The target is an Archease domain-containing protein.

Target sequence: MTELVRLRGHYKYRNDEVNVLSSWPRPTTADVGLRSFASSLARLFEETALGMQSYLLAEPIPKDSIHHSSVWTVQVSHHDDEMGLLLVKWLEEILYMDEVEEKWLVESTVKVDRNTEMIMLQAQVLWIASDEIKKEVEIKAVTRQDLVVSEVGHGVVLDSPWVEVPTFEGPGWYSDVVFDI

Starting binder: NDDLLEELQELMSAVFEFIEEFFDDVTEEDFEDFRDRMRERAEELKERGDEGELVDAFLELYREFKDAYR

Modelled complex:
């Protein structure tokens, strides 16, 4: 069944299931690809992060986990591919916080700002202790392979080359990211 | 049960701060609507004996709020 994803409160479904996320794993030759959709750039960064965390999990997060809040920040200098690079930095920060600080991201609320020197992402995050989760896989690196962060115009249909990933109709944003496993 | 309700209250407080700090056009009516939807969801979960799902339900509503807000 070819899925059609619409944002702004439209239902998402896949076969006869309701999909909780707007990120889908997709094929690549030797690694893992993730394609995500959102109604805005900030929401795209939030959904791509949740997609990465969901891919890593072997089982659901414990229901009685204690949630903590923090502010996490990443930035890149202005660059032709600055939104893609910012996404990579953001995902790398999430991996760093899990692996080094033992903080597993559960939710984020992102703001993207810029000044004359850089573009910045500030995230208000909710996290739990990393020792409360079990991972199915490890991500060794967030790569720049086939990296995309792009707006999809009003009325434009983004066809999917993969059966696992639905067709998307703009307006909105999408990302493609490849992880080294 | 009391631990879950306390956790939920702290989580809601944190998320409402996120909204106040990062969302520009949220009205008091929007906050009231969000609280009302969470109350309805909590009552549904209580009737089913599923109070363990309260935190997940709240975070799902927050994601819906983020989508609906923009």

All structures and effects on binding described here are computed, not measured.

## Round 1: E7R, I19F

In the binder's first helix, E7 hydrogen-bonds to target H67, while I19 has no stable contact. If we make E7R and I19F, do we lose predicted affinity?

Result: No, predicted affinity rises greatly, and this variant becomes the baseline. The binder shifts, R7 gives up the hydrogen bonding, and F19 meets target T109. The larger ring may bridge a gap, though neither edit is tested alone.

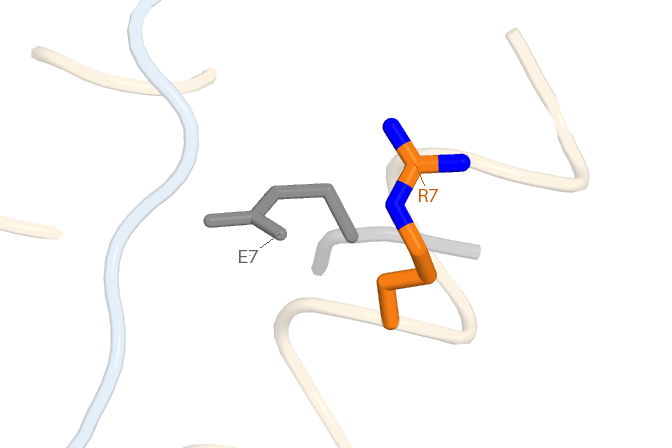
E7R, with the old side chain gray and the new orange; target residues, blue in other close-ups, are too distant to appear. These views use one predicted model apiece and draw its polar contacts as dashes; the text counts only contacts that most of the models share.

## Round 2: F18W, R70Q

Binder F18 rests against target V71 and Q124, and the terminal R70 forms a salt bridge with target E46. Claim: F18W with R70Q beats the baseline. Agree or disagree?

Result: Disagree; predicted binding is far worse. In a shifted pose, W18 keeps the same partners and Q70 touches target S39. Losing the salt bridge may contribute.

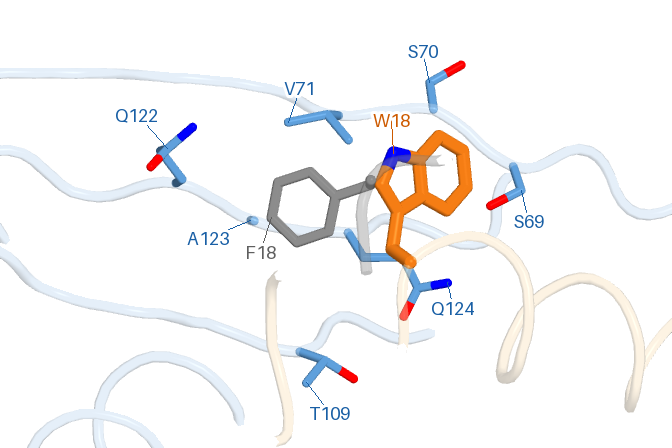
F18W near target V71, T109, Q122 and Q124.

## Round 3: V15N, R63D

Binder V15 touches target Q124, and R63, in the third helix, pairs with target E107. Do V15N and R63D tighten or loosen binding?

Result: Predicted binding is much looser, and no reliable pose emerges. D63 would plausibly repel the acidic E107, while N15 makes a nonpolar contact point polar.

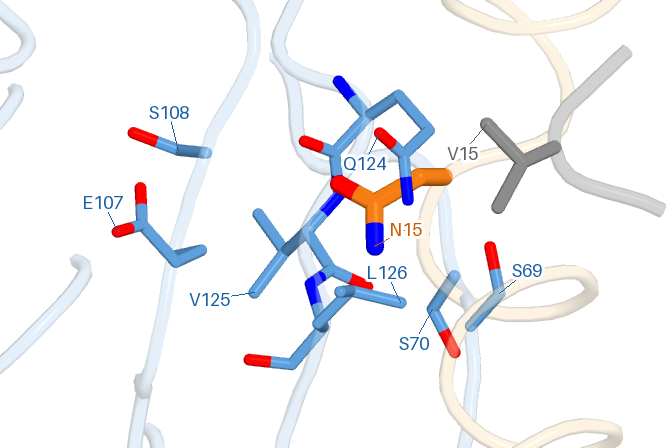
V15N overlaid on the baseline pose, near target Q124 and L126.

## Round 4: L11F, V15F

In the binder's first helix, L11 nestles against target H67, H68, S69 and L126, and V15 against Q124. Do L11F and V15F undermine what the baseline does well?

Result: Yes, predicted binding suffers badly. Both rings reach target L126, but the binder moves and its F19 and L59 lose contacts. The rings may be too bulky for the original fit.

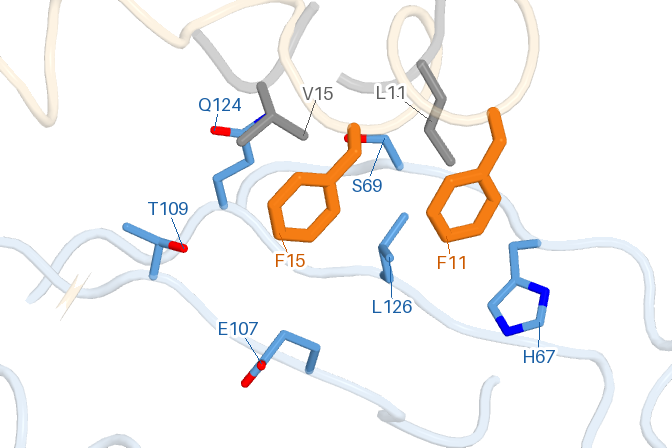
L11F and V15F near target H67, Q124 and L126.

## Round 5: F19Q, F23W, E53P

Binder F19 and loop residue F23 touch target T109, while E53, also in a loop, pairs with target K63. Would we regret ordering F19Q, F23W and E53P?

Result: Probably; predicted binding is far worse. The binder cannot be placed with confidence, so contacts offer no explanation. Losing a ring and a charge could matter.

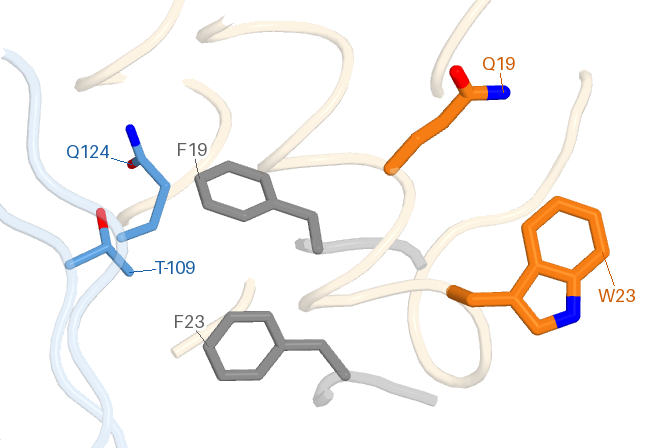
F19Q and F23W overlaid on the baseline pose, near target T109 and Q124.

## Round 6: V55T, Y62R

In the binder's third helix, V55 grazes target K63, S65 and H67. Binder Y62 lies against target E107, Q124 and L126 and hydrogen-bonds to T109 and Q124. Would binding be better or worse after V55T and Y62R?

Result: Much worse, by prediction, with no dependable pose. Flexible arginine may be a poor substitute for tyrosine's flat ring and hydroxyl.

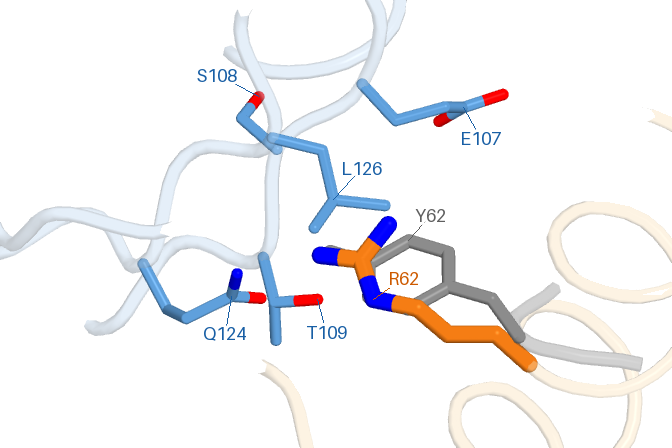
Y62R overlaid on the baseline pose, near target E107, T109 and Q124.

## Round 7: L11H, Y62I

Binder L11 and Y62 both touch target L126, and Y62 also bonds to T109 and Q124. If we make L11H and Y62I, do we lose affinity?

Result: Yes, predicted affinity falls steeply. In a shifted pose, H11 hydrogen-bonds to target S69 and E107, while I62 touches only E107. The new bonds apparently cannot offset the lost tyrosine.

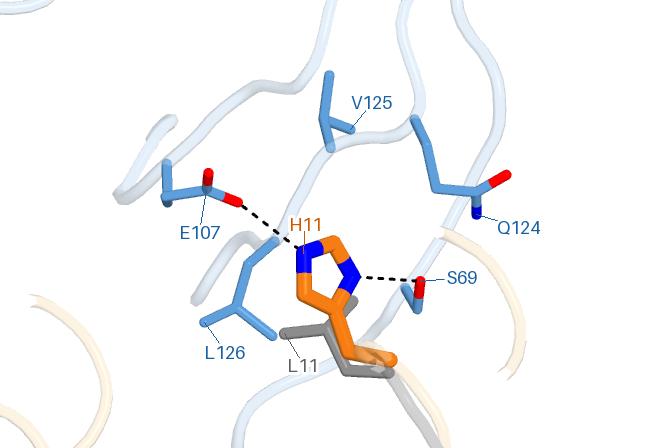
L11H near target S69, E107 and L126.

## Round 8: L11F, F22M, D56N

Binder L11 sits by target H67 to S69 and L126, F22 meets target K111 and Q122, and D56 pairs with target K63. Claim: L11F, F22M and D56N improve on the baseline. Agree or disagree?

Result: Disagree; modelled binding is far weaker. The binder moves, F11 and N56 find no lasting partners, and M22 keeps only K111. Lost packing and the neutralized charge may both hurt.

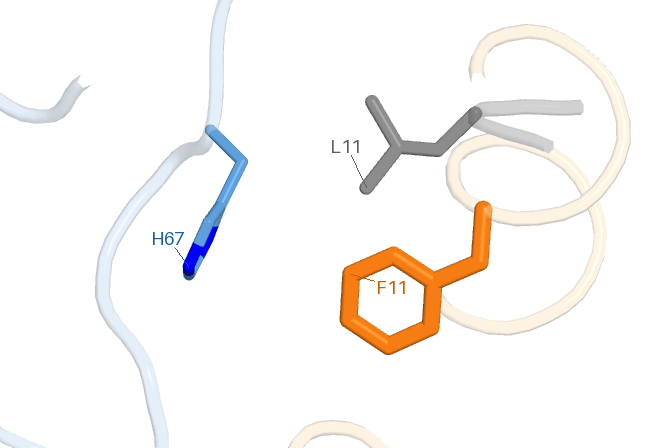
L11F near target H67.

## Round 9: F19H, Y62K, R70I

Binder F19 touches target T109, Y62 bonds to target T109 and Q124, and R70 pairs with target E46. Do F19H, Y62K and R70I make binding tighter or looser?

Result: Looser, in the prediction. H19 only brushes T109 and I70 disengages. K62 still bonds to T109 and Q124 and adds a salt bridge to target E107, which may limit the damage.

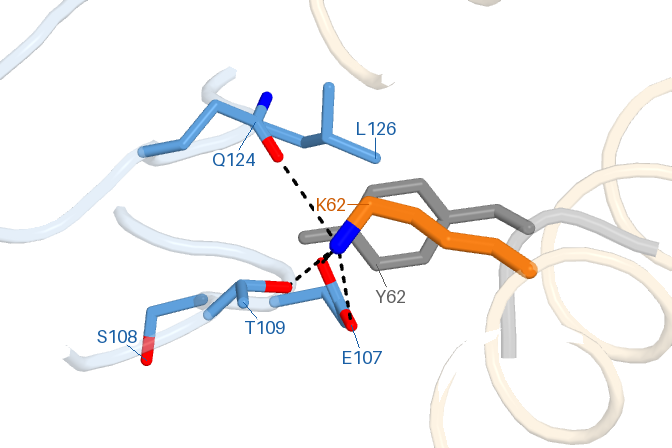
Y62K near target E107, T109, Q124 and L126.

## Round 10: Y62V, R70Q

Binder Y62 reaches from target E107 and T109 across to Q124 and L126, and R70 holds target E46. Do Y62V and R70Q undermine the baseline?

Result: Yes, predicted binding drops sharply. V62 just skims E107, and Q70 trades the salt bridge for a hydrogen bond to target S39. Valine is probably too short here, and its side chain cannot hydrogen-bond.

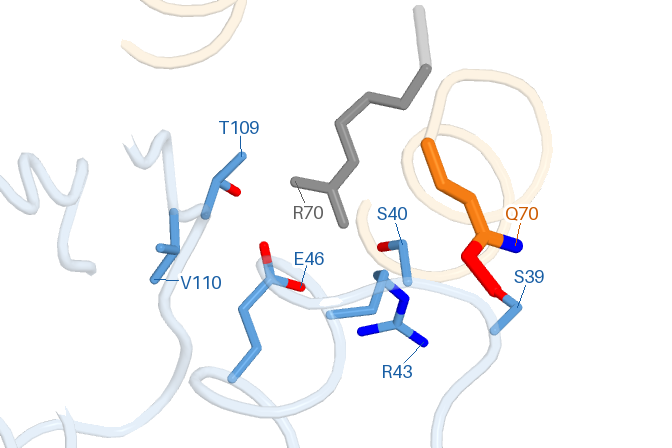
R70Q near target S39, R43 and E46.

## Round 11: V15F, F18M

Binder V15 and F18 both contact target Q124, with F18 also reaching target V71. Would we regret ordering V15F and F18M?

Result: Probably; computed binding is much weaker. F15 reaches target E107 and L126, M18 keeps only V71, and binder L11 and F19 lose contacts as the pose shifts. As in round 4, bulk at position 15 may displace the helix.

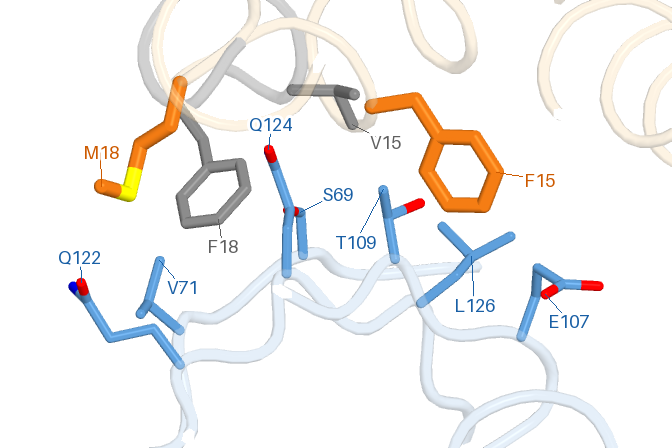
V15F and F18M near target V71, E107, Q124 and L126.

## Round 12: F19Y, E53K

Binder F19 leans on target T109, and E53 forms a salt bridge with target K63. Would binding be better or worse after F19Y and E53K?

Result: Neither; it is predicted to be similar, so the baseline stays. Y19 keeps the T109 contact, while K53 has no steady partner. The salt bridge may be dispensable, perhaps because binder D56 also pairs with K63.

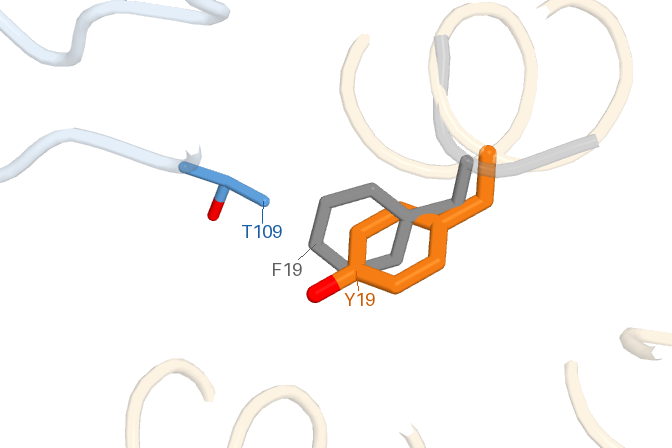
F19Y beside target T109.

## Round 13: R63N, R70Y

Binder R63 and R70 form salt bridges with target E107 and E46, respectively. If we make R63N and R70Y, do we lose affinity?

Result: Yes, predicted affinity falls a long way. Both new residues hydrogen-bond to the same glutamates, and Y70 adds packing, but binder Y62 loses its bond to the target T109 backbone. Neutral side chains may suit these acids less well than positive ones.

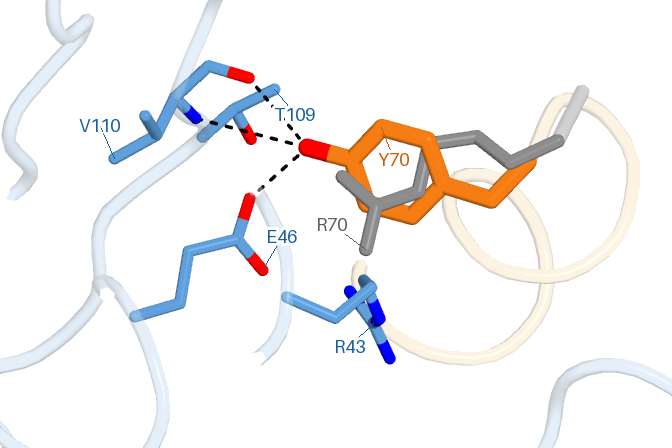
R70Y near target R43, E46, T109 and V110.

## Round 14: F18W, F22N, K66R

Binder F18 touches target V71 and Q124, F22 touches target K111 and Q122, and K66, in the third helix, pairs with target E46 and E107. Claim: F18W, F22N and K66R make a better binder. Agree or disagree?

Result: Agree; predicted binding improves, and this becomes the baseline. W18 now also covers target T109, K111 and Q122, N22's backbone hydrogen-bonds to K111, and R66 keeps the salt bridges. The broader ring may help, but it does not spread this way in round 2, so any benefit probably depends on the accompanying edits.

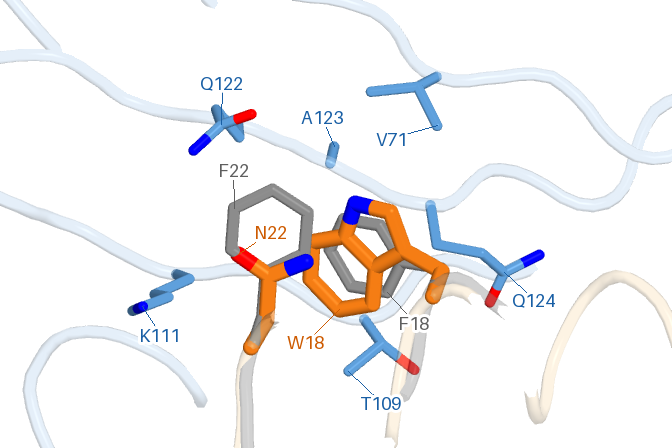
F18W and F22N near target V71, T109, K111 and Q122.

## Round 15: Y62A, R63P

Binder Y62 bonds to target T109 and Q124, and its neighbour R63 pairs with target E107. Do Y62A and R63P tighten or loosen binding?

Result: They are predicted to loosen it greatly, leaving no trustworthy pose. Alanine removes the ring and hydroxyl, while proline removes the charge and may distort the helix.

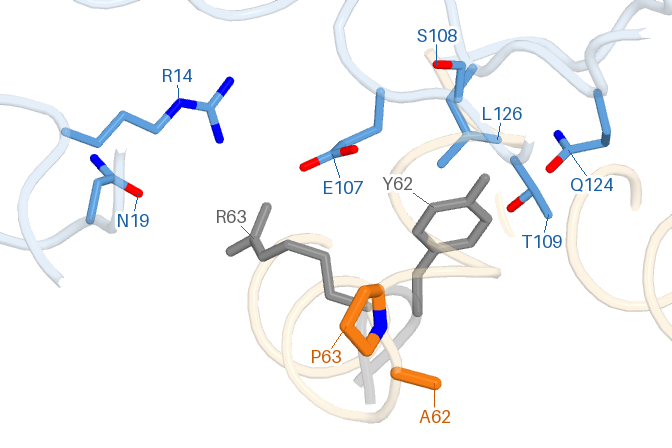
Y62A and R63P overlaid on the baseline pose, near target E107, T109 and Q124.

## Round 16: W18T, R66N, R70H

Binder W18 covers the target strands around V71 and Q124, while R66 and R70 both pair with target E46. Do W18T, R66N and R70H undermine the baseline?

Result: Yes, modelled binding is far worse. The pose changes, and none of the new residues holds a contact. Removing both broad packing and charge pairing likely unseats the binder.

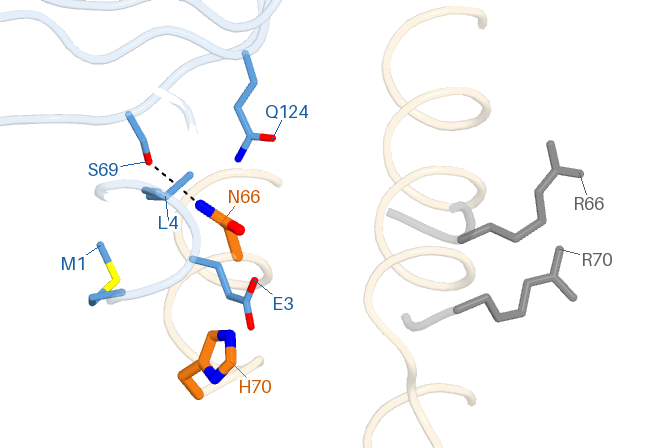
R66N and R70H, shown with target M1, E3, L4, S69 and Q124.

## Round 17: F19T, F23T, R66N

Binder F19, F23 and R66 all touch target T109, and R66 also pairs with target E46 and E107. Would we regret ordering F19T, F23T and R66N?

Result: Probably; expected binding is much poorer. Neither threonine keeps contact, and N66 bonds to T109 but lacks the salt bridges. These side chains seem to lack the necessary reach and, at 66, charge.

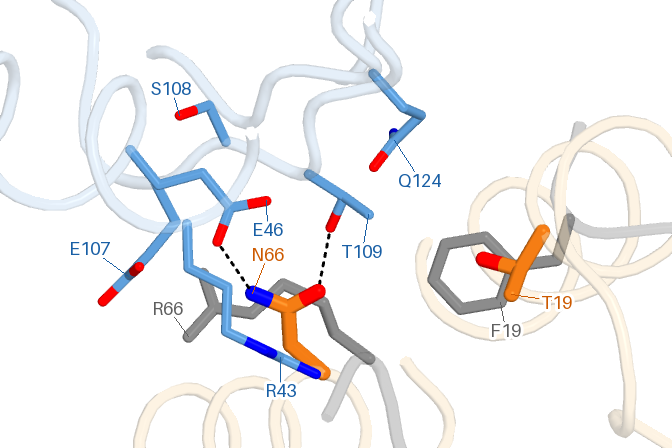
R66N and F19T near target R43, E46, E107 and T109.

## What this target wants

The best design comes from round 14 and carries E7R, F18W, I19F, F22N and K66R. It is predicted to bind far better than the start, with a confidently modelled interface.

Final binder: NDDLLERLQELMSAVFEWFEENFDDVTEEDFEDFRDRMRERAEELKERGDEGELVDAFLELYREFRDAYR

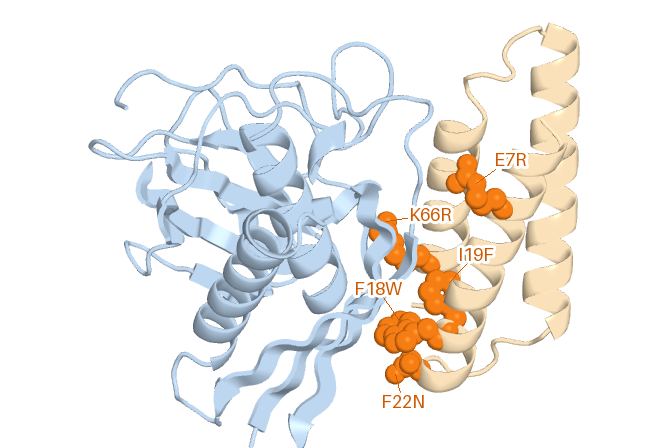
The final complex, with the target pale blue, the binder pale orange and the changed side chains as orange spheres.

Because edits always come in groups, preferences at single positions are inferences. On the binder's first helix, the predictions favor aliphatic L11 and V15 against target H67 to S69, Q124 and L126. Farther along they favor rings: tryptophan at 18 when joined by N22 and R66, and phenylalanine or tyrosine at 19, which shares target T109 with binder F23.

On the third helix and tail, they favor Y62, which combines packing with hydrogen bonds to target T109 and Q124, and positive side chains at 63, 66 and 70 facing target E107 and E46. Acidic binder residues D56 and D67 complement target K63 and R43, while binder E53 appears replaceable.

The predictions argue against phenylalanine at 11 or 15, small polar residues in place of the rings at 18, 19 and 23, replacing Y62, and removing the positive charge at 63, 66 or 70.